# Editing an antibody Fv against a PilT protein domain protein

The target was a PilT protein domain protein: MSGYVLDDLALSAGLAGTGSEHHRRELSRLLRGAIDGGPALDVPALCLAEATAARPAIAGHLADIIAVAPAGAIDICGLTRTGYLGTLRSHNPHLDWPASHAAMLALATGLPVLTVDSDRYGGVPVNVLSL

The starting Fv, with its heavy chain (HC) and light chain (LC) each numbered sequentially: VH: QVQLTESGPGLVAPSQSLSITCTVSGFSLTKYQVHWVRQPPGKGLEWLVVIRYDGITRYNSALKSRLSISKDNSKSQVFLKMNSLQTDDTAMYYCARGAYMLYWGQGTTLTVSS VL: DIELTQSPATLSVTPGDSVSLSCRASQSVMFLLHWYQQKSHESPRLLIKYIDELVSGIPSRFSGSGSGTDFTLSINSVETEDFGMYFCQQGHRLPTTFGGGTKLEIK

Predicted complex (target, then binder):
């Protein structure tokens, strides 16, 4: 029902130490909430790949957290509908592939995208929240 | 009410295999992960393995070659097998639920002795 | 593996004393640090999750603090039922690990 799409910039800011203490605290609050039955977190696979390419430890950290979380709390969302993904990016050429994946999931689910760059998704009819 | 209960053989000879069962109630194994943790007499806690709601498993790498875990969702049971037992595997064996282990079983004692 | 070092190993106190138990991690565990009590012949009991969040039903005399690698469990005005072992646990990386424990005993 409730939840968030967590993009690569939010992952990096919260888990990799590239963000402020505020970003780490807010992601911590969201992770605790999801583990404890609050709003779910959807992580687009391309966003995880992008964050991990910059900081390899992120994938291991998230995998270990997911291993002990209840069903549906934190999901790594794989690629489906790759034609739609390509069409979305074709109509929104400022989106890179991670942002395109996050936008596609947000459009499909109605969930807001959590990011540290609220301007990233301009022109796409998705709700965007700052981490 | 969430409950976990371990059952096992009690006494096993060295080089044999252990099979212990965690029977759960008050929650579904299709929603929550279950851990096994052991505690040698007078010592601290050592995590062994987790089985996820979807059946994926993560093992303590130091013990992975000797451990296997499985479950039967319909019977609400989780099964731990450990091969090639040695005397230093003597411990209390617990099953527990959650990312932090809010719910623990009472434990079952395994003694490995010739 | 992330090692958790608890100190002191034993703490002897009189009921009514206030105490602090230390847990130090070999590397950052972020917010994933939890505290347990274990009495003789019992299963561990979760007291505090996520560094400082008191578990429902646990007395308010228990509190947690710390960040990163240095964590503290505090008991304000120890009661007779508080004597036993205390363990910290990190959930940041698998294998999840426990500290060696602090024994709280009557003086």
């Amino acid at each position: 029902m409730s939840g968030y799409v967590l993009d690569d910039l939010a992952l990096s800011a919260g888990l990799a130490g590239t963000g402020s203490e505020h970003h780490r605290r807010e992601l911590s609050r969201l992770l605790r909430g999801a583990i404890d039955g609050g709003p779910a977190l959807d992580v687009p696979a391309l966003c995880l790949a992008e964050a991990t390419a910059a900081r390899p430890a992120i994938a291991g950290h998230l995998a270990d957290i997911i291993a002990v979380a209840p069903a549906g709390a934190i999901d790594i969302c794989g690629l489906t509908r790759t034609g739609y993904l390509g069409t979305l990016r074709s109509h929104n050429p400022h989106l890179d592939w991670p942002a395109s994946h996050a936008a596609m999931l947000a459009l499909a689910t109605g969930l807001p995208v959590l990011t540290v760059d609220s301007d990233r998704y301009g022109g796409v009819p998705v709700n965007v929240l700052s981490l | 009410q969430v409950q976990l209960t371990e059952s096992g053989p009690g006494l096993v000879a060295p080089s044999q295999s252990l099979s212990i069962t965690c029977t759960v109630s008050g929650f579904s194994l299709t929603k929550y992960q279950v851990h096994w943790v052991r505690q040698p007499p007078g010592k601290g806690l050592e995590w062994l393995v987790v089985i996820r709601y979807d059946g994926i498993t993560r093992y303590n790498s130091a013990l992975k070659s000797r451990l296997s875990i499985s479950k039967d969702n319909s019977k609400s049971q989780v099964f731990l097998k450990m091969n090639s037992l040695q005397t230093d595997d003597t411990a209390m064996y617990y099953c527990a639920r959650g990312a932090y282990m809010l719910y623990w079983g009472q434990g079952t004692t395994l003694t490995v002795s010739s | 593996d992330i090692e958790l070092t608890q100190s002191p190993a034993t703490l002897s106190v009189t009921p009514g004393d206030s105490v602090s138990l230390s847990c130090r991690a070999s590397q950052s565990v972020m917010f994933l640090l939890h505290w347990y009590q274990q009495k003789s012949h019992e299963s561990p009991r979760l007291l505090i999750k996520y560094i400082d969040e008191l578990v429902s039903g646990i007395p308010s005399r228990f509190s947690g603090s710390g960040s990163g690698t240095d964590f503290t469990l505090s008991i304000n005005s120890v009661e007779t039922e508080d004597f036993g072992m205390y363990f910290c646990q990190q959930g940041h990386r698998l294998p999840t690990t426990f500290g060696g424990g602090t024994k709280l005993e009557i003086k």

Nothing here was measured at the bench; all structures and binding outcomes were computed predictions.

## Design 1: HC Tyr53 to Thr

The prediction for HC Tyr53 to Thr was a large setback. In the starting design, this CDR-H2 ring lay against Pro70 and Ala71 in a target loop. The variant could not be placed reliably on the target, so its contacts were unknown, but threonine was probably too short to cover that surface. The starting design remained the running best.

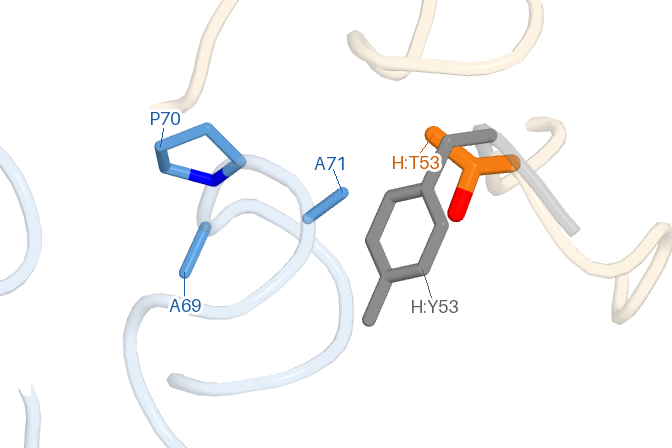
HC Tyr53 (gray) to Thr (orange), overlaid on the earlier pose, with target Ala69, Pro70 and Ala71 in blue. These views use one predicted model apiece and draw its polar contacts as dashes; the discussion ignores those that don't recur across predictions.

## Design 2: HC Tyr53 to Gly

The binder bearing HC Tyr53 to Gly was predicted to stick to the target far worse than the running best. Glycine left no side chain to meet target Pro70 and Ala71, and again no trustworthy complex emerged. Aromatic rings stack well on proline, and losing that stacking was the simplest explanation for both edits here. Tyrosine stayed.

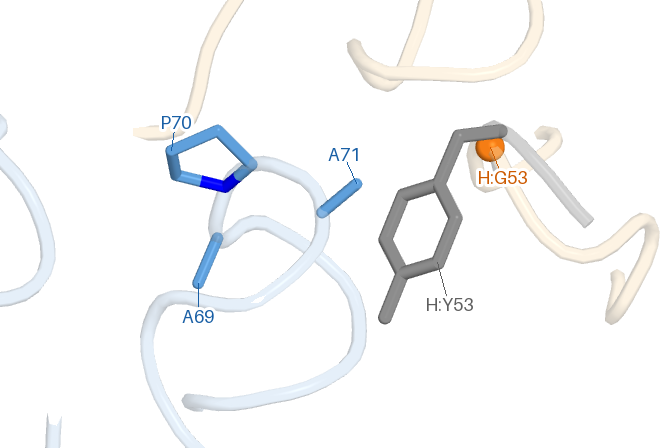
HC Tyr53 to Gly, overlaid on the earlier pose, beside target Ala69, Pro70 and Ala71.

## Design 3: LC Lys49 to Tyr

In the computed comparison, the LC Lys49 to Tyr variant bound far less favorably than the running best. Although a framework residue, the lysine had formed a salt bridge with target Asp36. The variant's binding geometry was uncertain, but a neutral tyrosine could not supply the same charge pairing, which likely explained the loss. The edit was dropped.

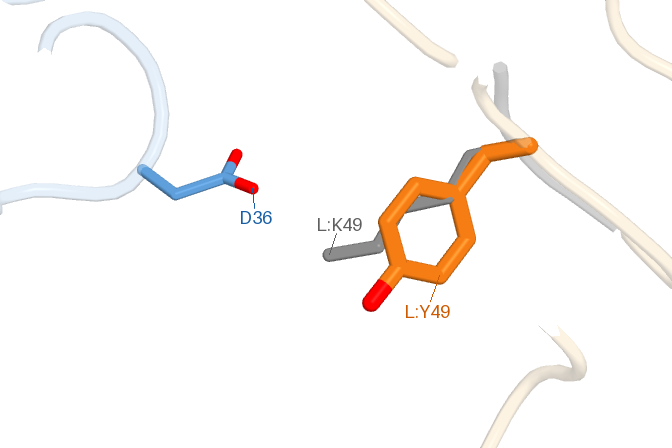
LC Lys49 to Tyr, shown with target Asp36.

## Design 4: HC Gln33 to Asn

Applied to the running best, HC Gln33 to Asn was predicted to favor binding. The CDR-H1 glutamine had rested on target Val68 and hydrogen-bonded to its backbone. Asparagine, a methylene shorter, bonded to the backbone of target Ala67, Val68 and Ala69, where a helix gave way to a loop. Helix ends often leave backbone groups available to a well-placed amide.

Elsewhere, HC Arg58 lost its salt bridge to target Asp64, LC Leu94 lost its backbone hydrogen bond to the same residue, and LC Arg93 came away from target His61. The gains apparently outweighed those losses, and this design became the running best.

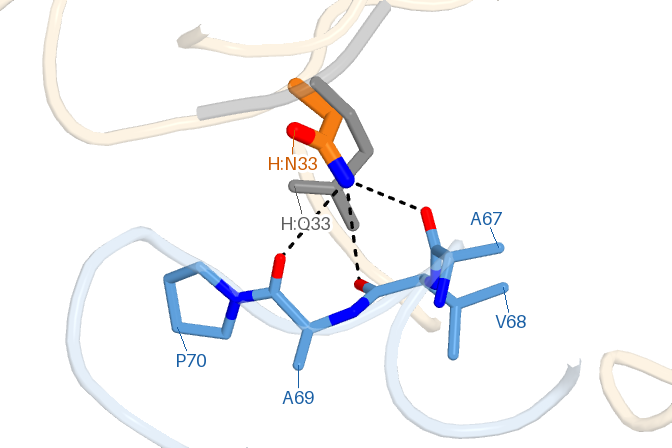
HC Gln33 to Asn, alongside target Ala67, Val68, Ala69 and Pro70.

## Design 5: LC Tyr50 to Leu

LC Tyr50 to Leu amounted to a major predicted setback. This CDR-L2 tyrosine had leaned on target Arg32 and Asp36 while also hydrogen-bonding to Asp36. Leucine has neither a flat ring nor a hydroxyl, so it was plausibly a poor match for that charged stretch of helix, though there was no dependable pose to inspect. Tyrosine was retained.

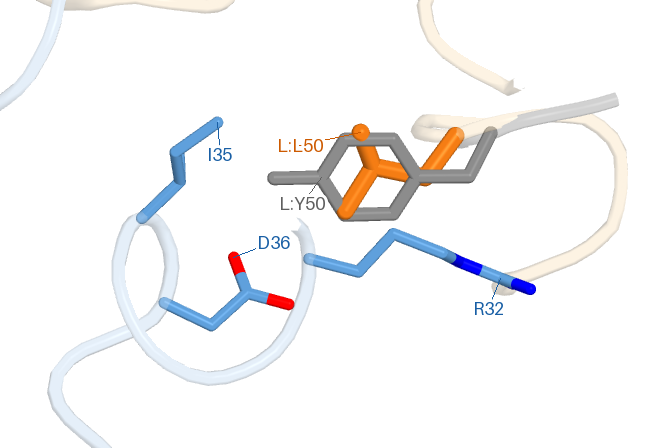
LC Tyr50 to Leu, near target Arg32, Ile35 and Asp36.

## Design 6: HC Tyr32 to Pro

With HC Tyr32 to Pro, the binder was expected to hold the target about as well as the running best. The CDR-H1 tyrosine had sat against target Pro70, whereas proline only grazed it. That suggested this ring contributed much less than HC Tyr53, despite touching the same target residue. The running best was unchanged.

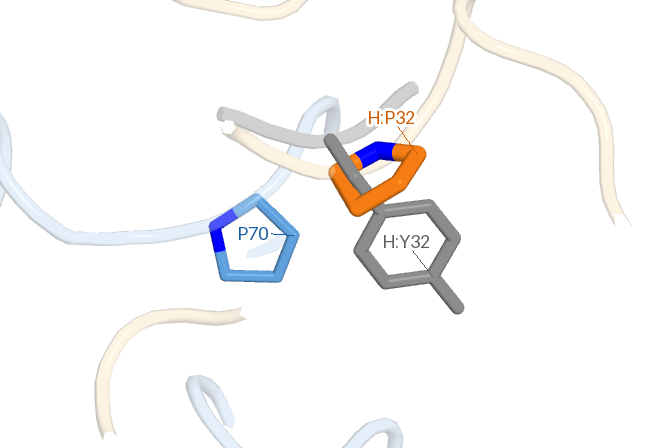
HC Tyr32 to Pro, shown with target Pro70.

## Design 7: LC Arg93 to Gly

In the modelled complex, the LC Arg93 to Gly variant bound far more favorably than the running best. The CDR-L3 arginine had made a salt bridge with target Asp64, while glycine made only faint contact with target Asp64 and Val68. Its neighbors gained packing, however: LC His92 against target Asp64, and LC Leu94 against target Val68. Meanwhile, HC Asn33 lost its hydrogen bonds to the backbone of target Ala67 and Ala69.

Removing a bulky side chain and freeing the backbone may have let the loop settle better against the helix, which can be worth more than a salt bridge. The edit was carried forward with HC Asn33.

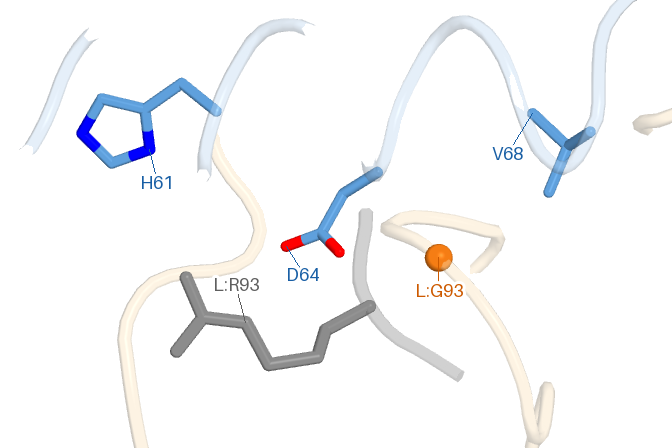
LC Arg93 to Gly, with target His61, Asp64 and Val68.

## Design 8: LC Met30 to Phe

On the running best, LC Met30 to Phe was roughly neutral for predicted binding. By this stage the CDR-L1 methionine lay against target His61, and phenylalanine instead reached target Leu15 and Ile65. It looked like an exchange of similarly useful packing, and the edit was not kept.

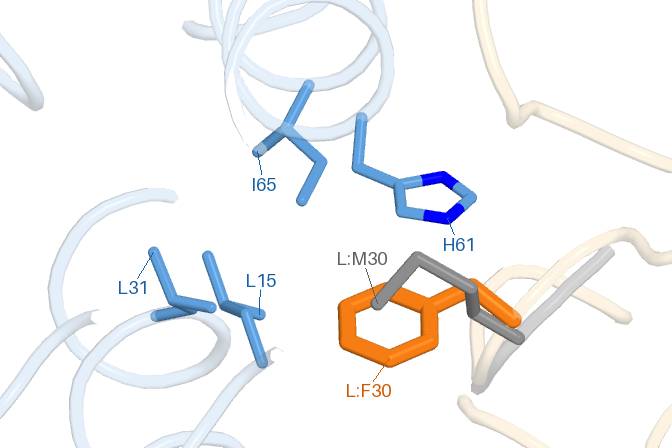
LC Met30 to Phe, among target Leu15, Leu31, His61 and Ile65.

## Design 9: HC Tyr100 to Arg

The computed verdict on HC Tyr100 to Arg was a large step backward. The CDR-H3 tyrosine had both pressed against target Asp36 and hydrogen-bonded to it. Arginine might seem a natural partner for aspartate, but no reliable bound arrangement was found. Possibly the ring's shape mattered, or another positive charge was unwelcome where LC Lys49 already paired with that aspartate. Tyrosine stayed.

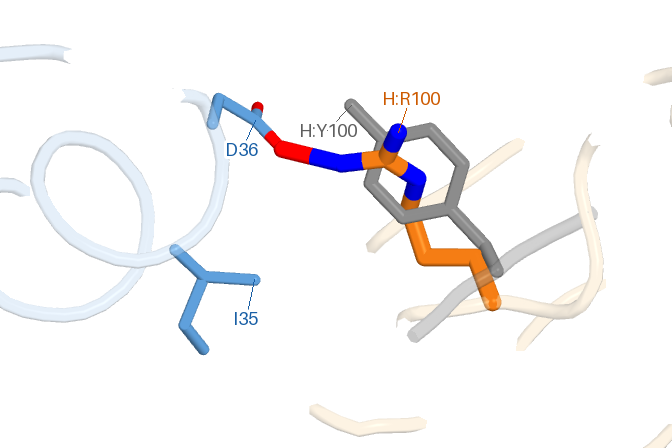
HC Tyr100 to Arg, beside target Ile35 and Asp36.

## Design 10: LC Phe31 to Val

The Fv carrying LC Phe31 to Val was predicted to grip the target much less well than the running best. The CDR-L1 phenylalanine had spanned target Ser28, Leu31, Arg32 and Ile65, and valine reached only Ser28. Packing also disappeared between HC Tyr32 and target Pro70, LC Met30 and target His61, and LC His92 and target Asp64.

In return, HC Asn33 bonded to the backbone of target Ala69, HC His35 met target Val68, and HC Arg58 regained its salt bridge to target Asp64. These apparently could not replace the ring's broad coverage, and the edit was discarded.

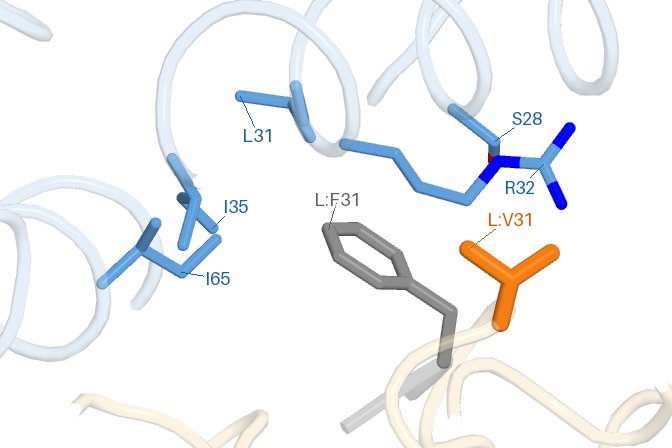
LC Phe31 to Val, with target Ser28, Leu31, Arg32, Ile35 and Ile65.

## Design 11: HC Tyr32 to Arg

Modelled with the target, the HC Tyr32 to Arg variant bound about as favorably as the running best. Arginine lay against target Pro70, as tyrosine had. Together with the proline result, this pointed to a position tolerant of very different side chains. The running best kept its tyrosine.

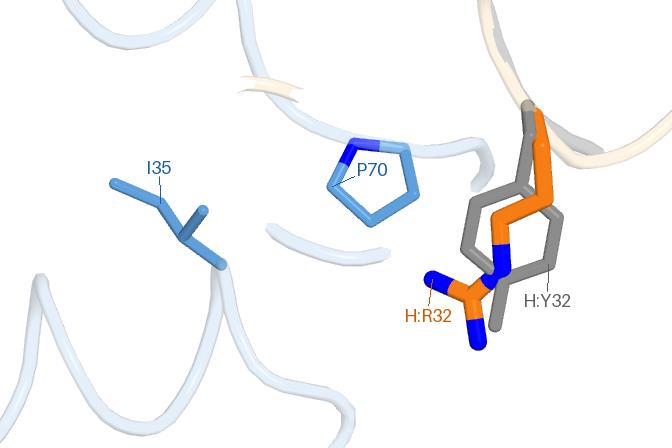
HC Tyr32 to Arg, shown with target Ile35 and Pro70.

## Design 12: LC Leu32 to Phe

Introduced into the running best, LC Leu32 to Phe strongly disfavored predicted binding. The CDR-L1 leucine had only brushed target Ile35 and Ile65. Phenylalanine made fuller contact with Ile65, while LC His92 lost its packing against target Asp64. Those changes did not readily explain so large a drop, although the bigger ring may have crowded nearby loops. Leucine was retained.

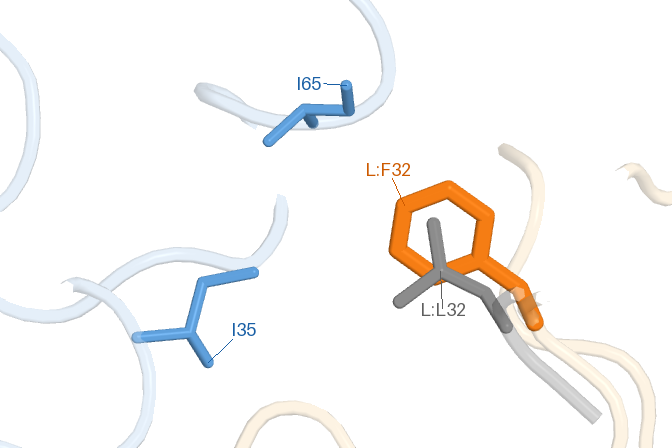
LC Leu32 to Phe, near target Ile35 and Ile65.

## Design 13: LC Leu94 to Met

For LC Leu94 to Met, the predicted result was a setback. This CDR-L3 leucine had nestled against target Val68, which methionine scarcely reached. Both side chains are hydrophobic, so leucine's branched shape and lower flexibility probably made the difference. The edit was not adopted.

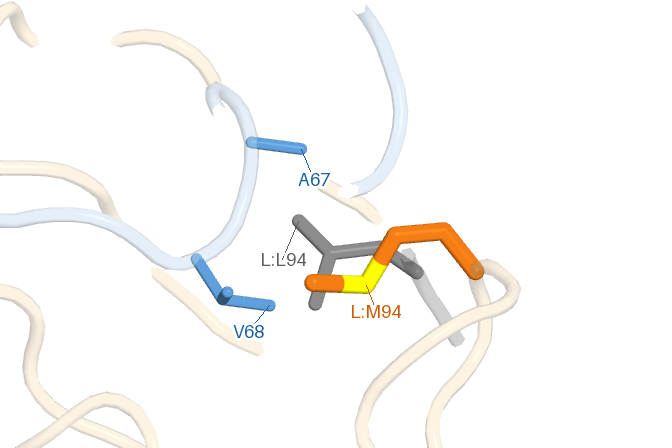
LC Leu94 to Met, beside target Ala67 and Val68.

## Design 14: LC His92 to Asn

The binder bearing LC His92 to Asn was predicted to stick to the target better than the running best. The CDR-L3 histidine had rested on target Asp64, whereas asparagine hardly touched it, so the side chain's own contacts did not explain the gain.

In the resulting complex, LC Gly93 made a backbone-to-backbone hydrogen bond with target Asp64, and LC Leu94 lay against target Ala67 and Val68. A smaller residue may have helped the loop seat itself. The edit was kept.

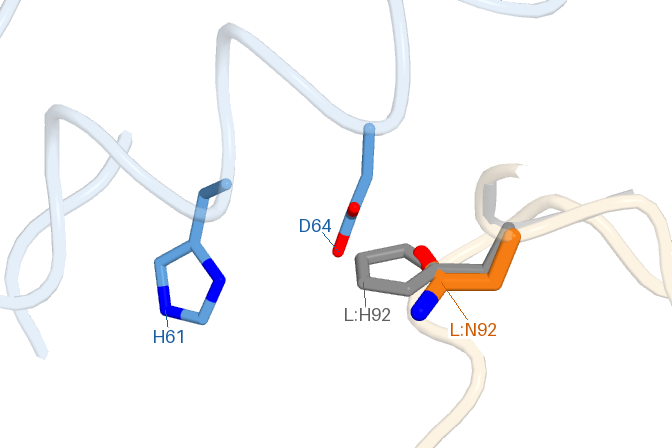
LC His92 to Asn, with target His61 and Asp64.

## HC Gln33 to Asn, LC Arg93 to Gly and LC His92 to Asn together

Design 14 carried these edits and was the overall best, with far better predicted binding than the start.

Its sequence: VH: QVQLTESGPGLVAPSQSLSITCTVSGFSLTKYNVHWVRQPPGKGLEWLVVIRYDGITRYNSALKSRLSISKDNSKSQVFLKMNSLQTDDTAMYYCARGAYMLYWGQGTTLTVSS VL: DIELTQSPATLSVTPGDSVSLSCRASQSVMFLLHWYQQKSHESPRLLIKYIDELVSGIPSRFSGSGSGTDFTLSINSVETEDFGMYFCQQGNGLPTTFGGGTKLEIK

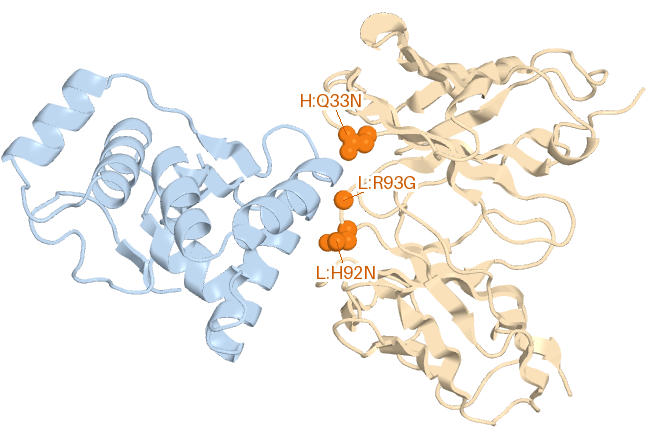
The whole final complex, with the target pale blue, the binder pale orange, and the edited HC Asn33, LC Asn92 and LC Gly93 as orange spheres.

## What this target wants from a binder

The predictions favored aromatic side chains at the main anchors: HC Tyr53 on target Pro70 and Ala71, and LC Phe31 across the target's helical surface at Ser28, Leu31, Arg32 and Ile65. Around target Asp36, they favored hydrogen-bonding rings at HC Tyr100 and LC Tyr50, plus the positive charge of LC Lys49.

Along target Asp64 to Val68, compact residues did better in the predictions: a short amide at HC Asn33 to meet the backbone, and LC Asn92 and Gly93 beside a branched, hydrophobic LC Leu94. HC Tyr32 and LC Met30 tolerated the replacements tried, without benefit.

The edits to avoid, going by predicted binding, were removing an anchoring ring, neutralizing LC Lys49, enlarging LC Leu32 to an aromatic, or swapping LC Leu94 for methionine. Salt bridges needed judging individually: the one to target Asp36 appeared important, while those to target Asp64 could be given up in designs that improved.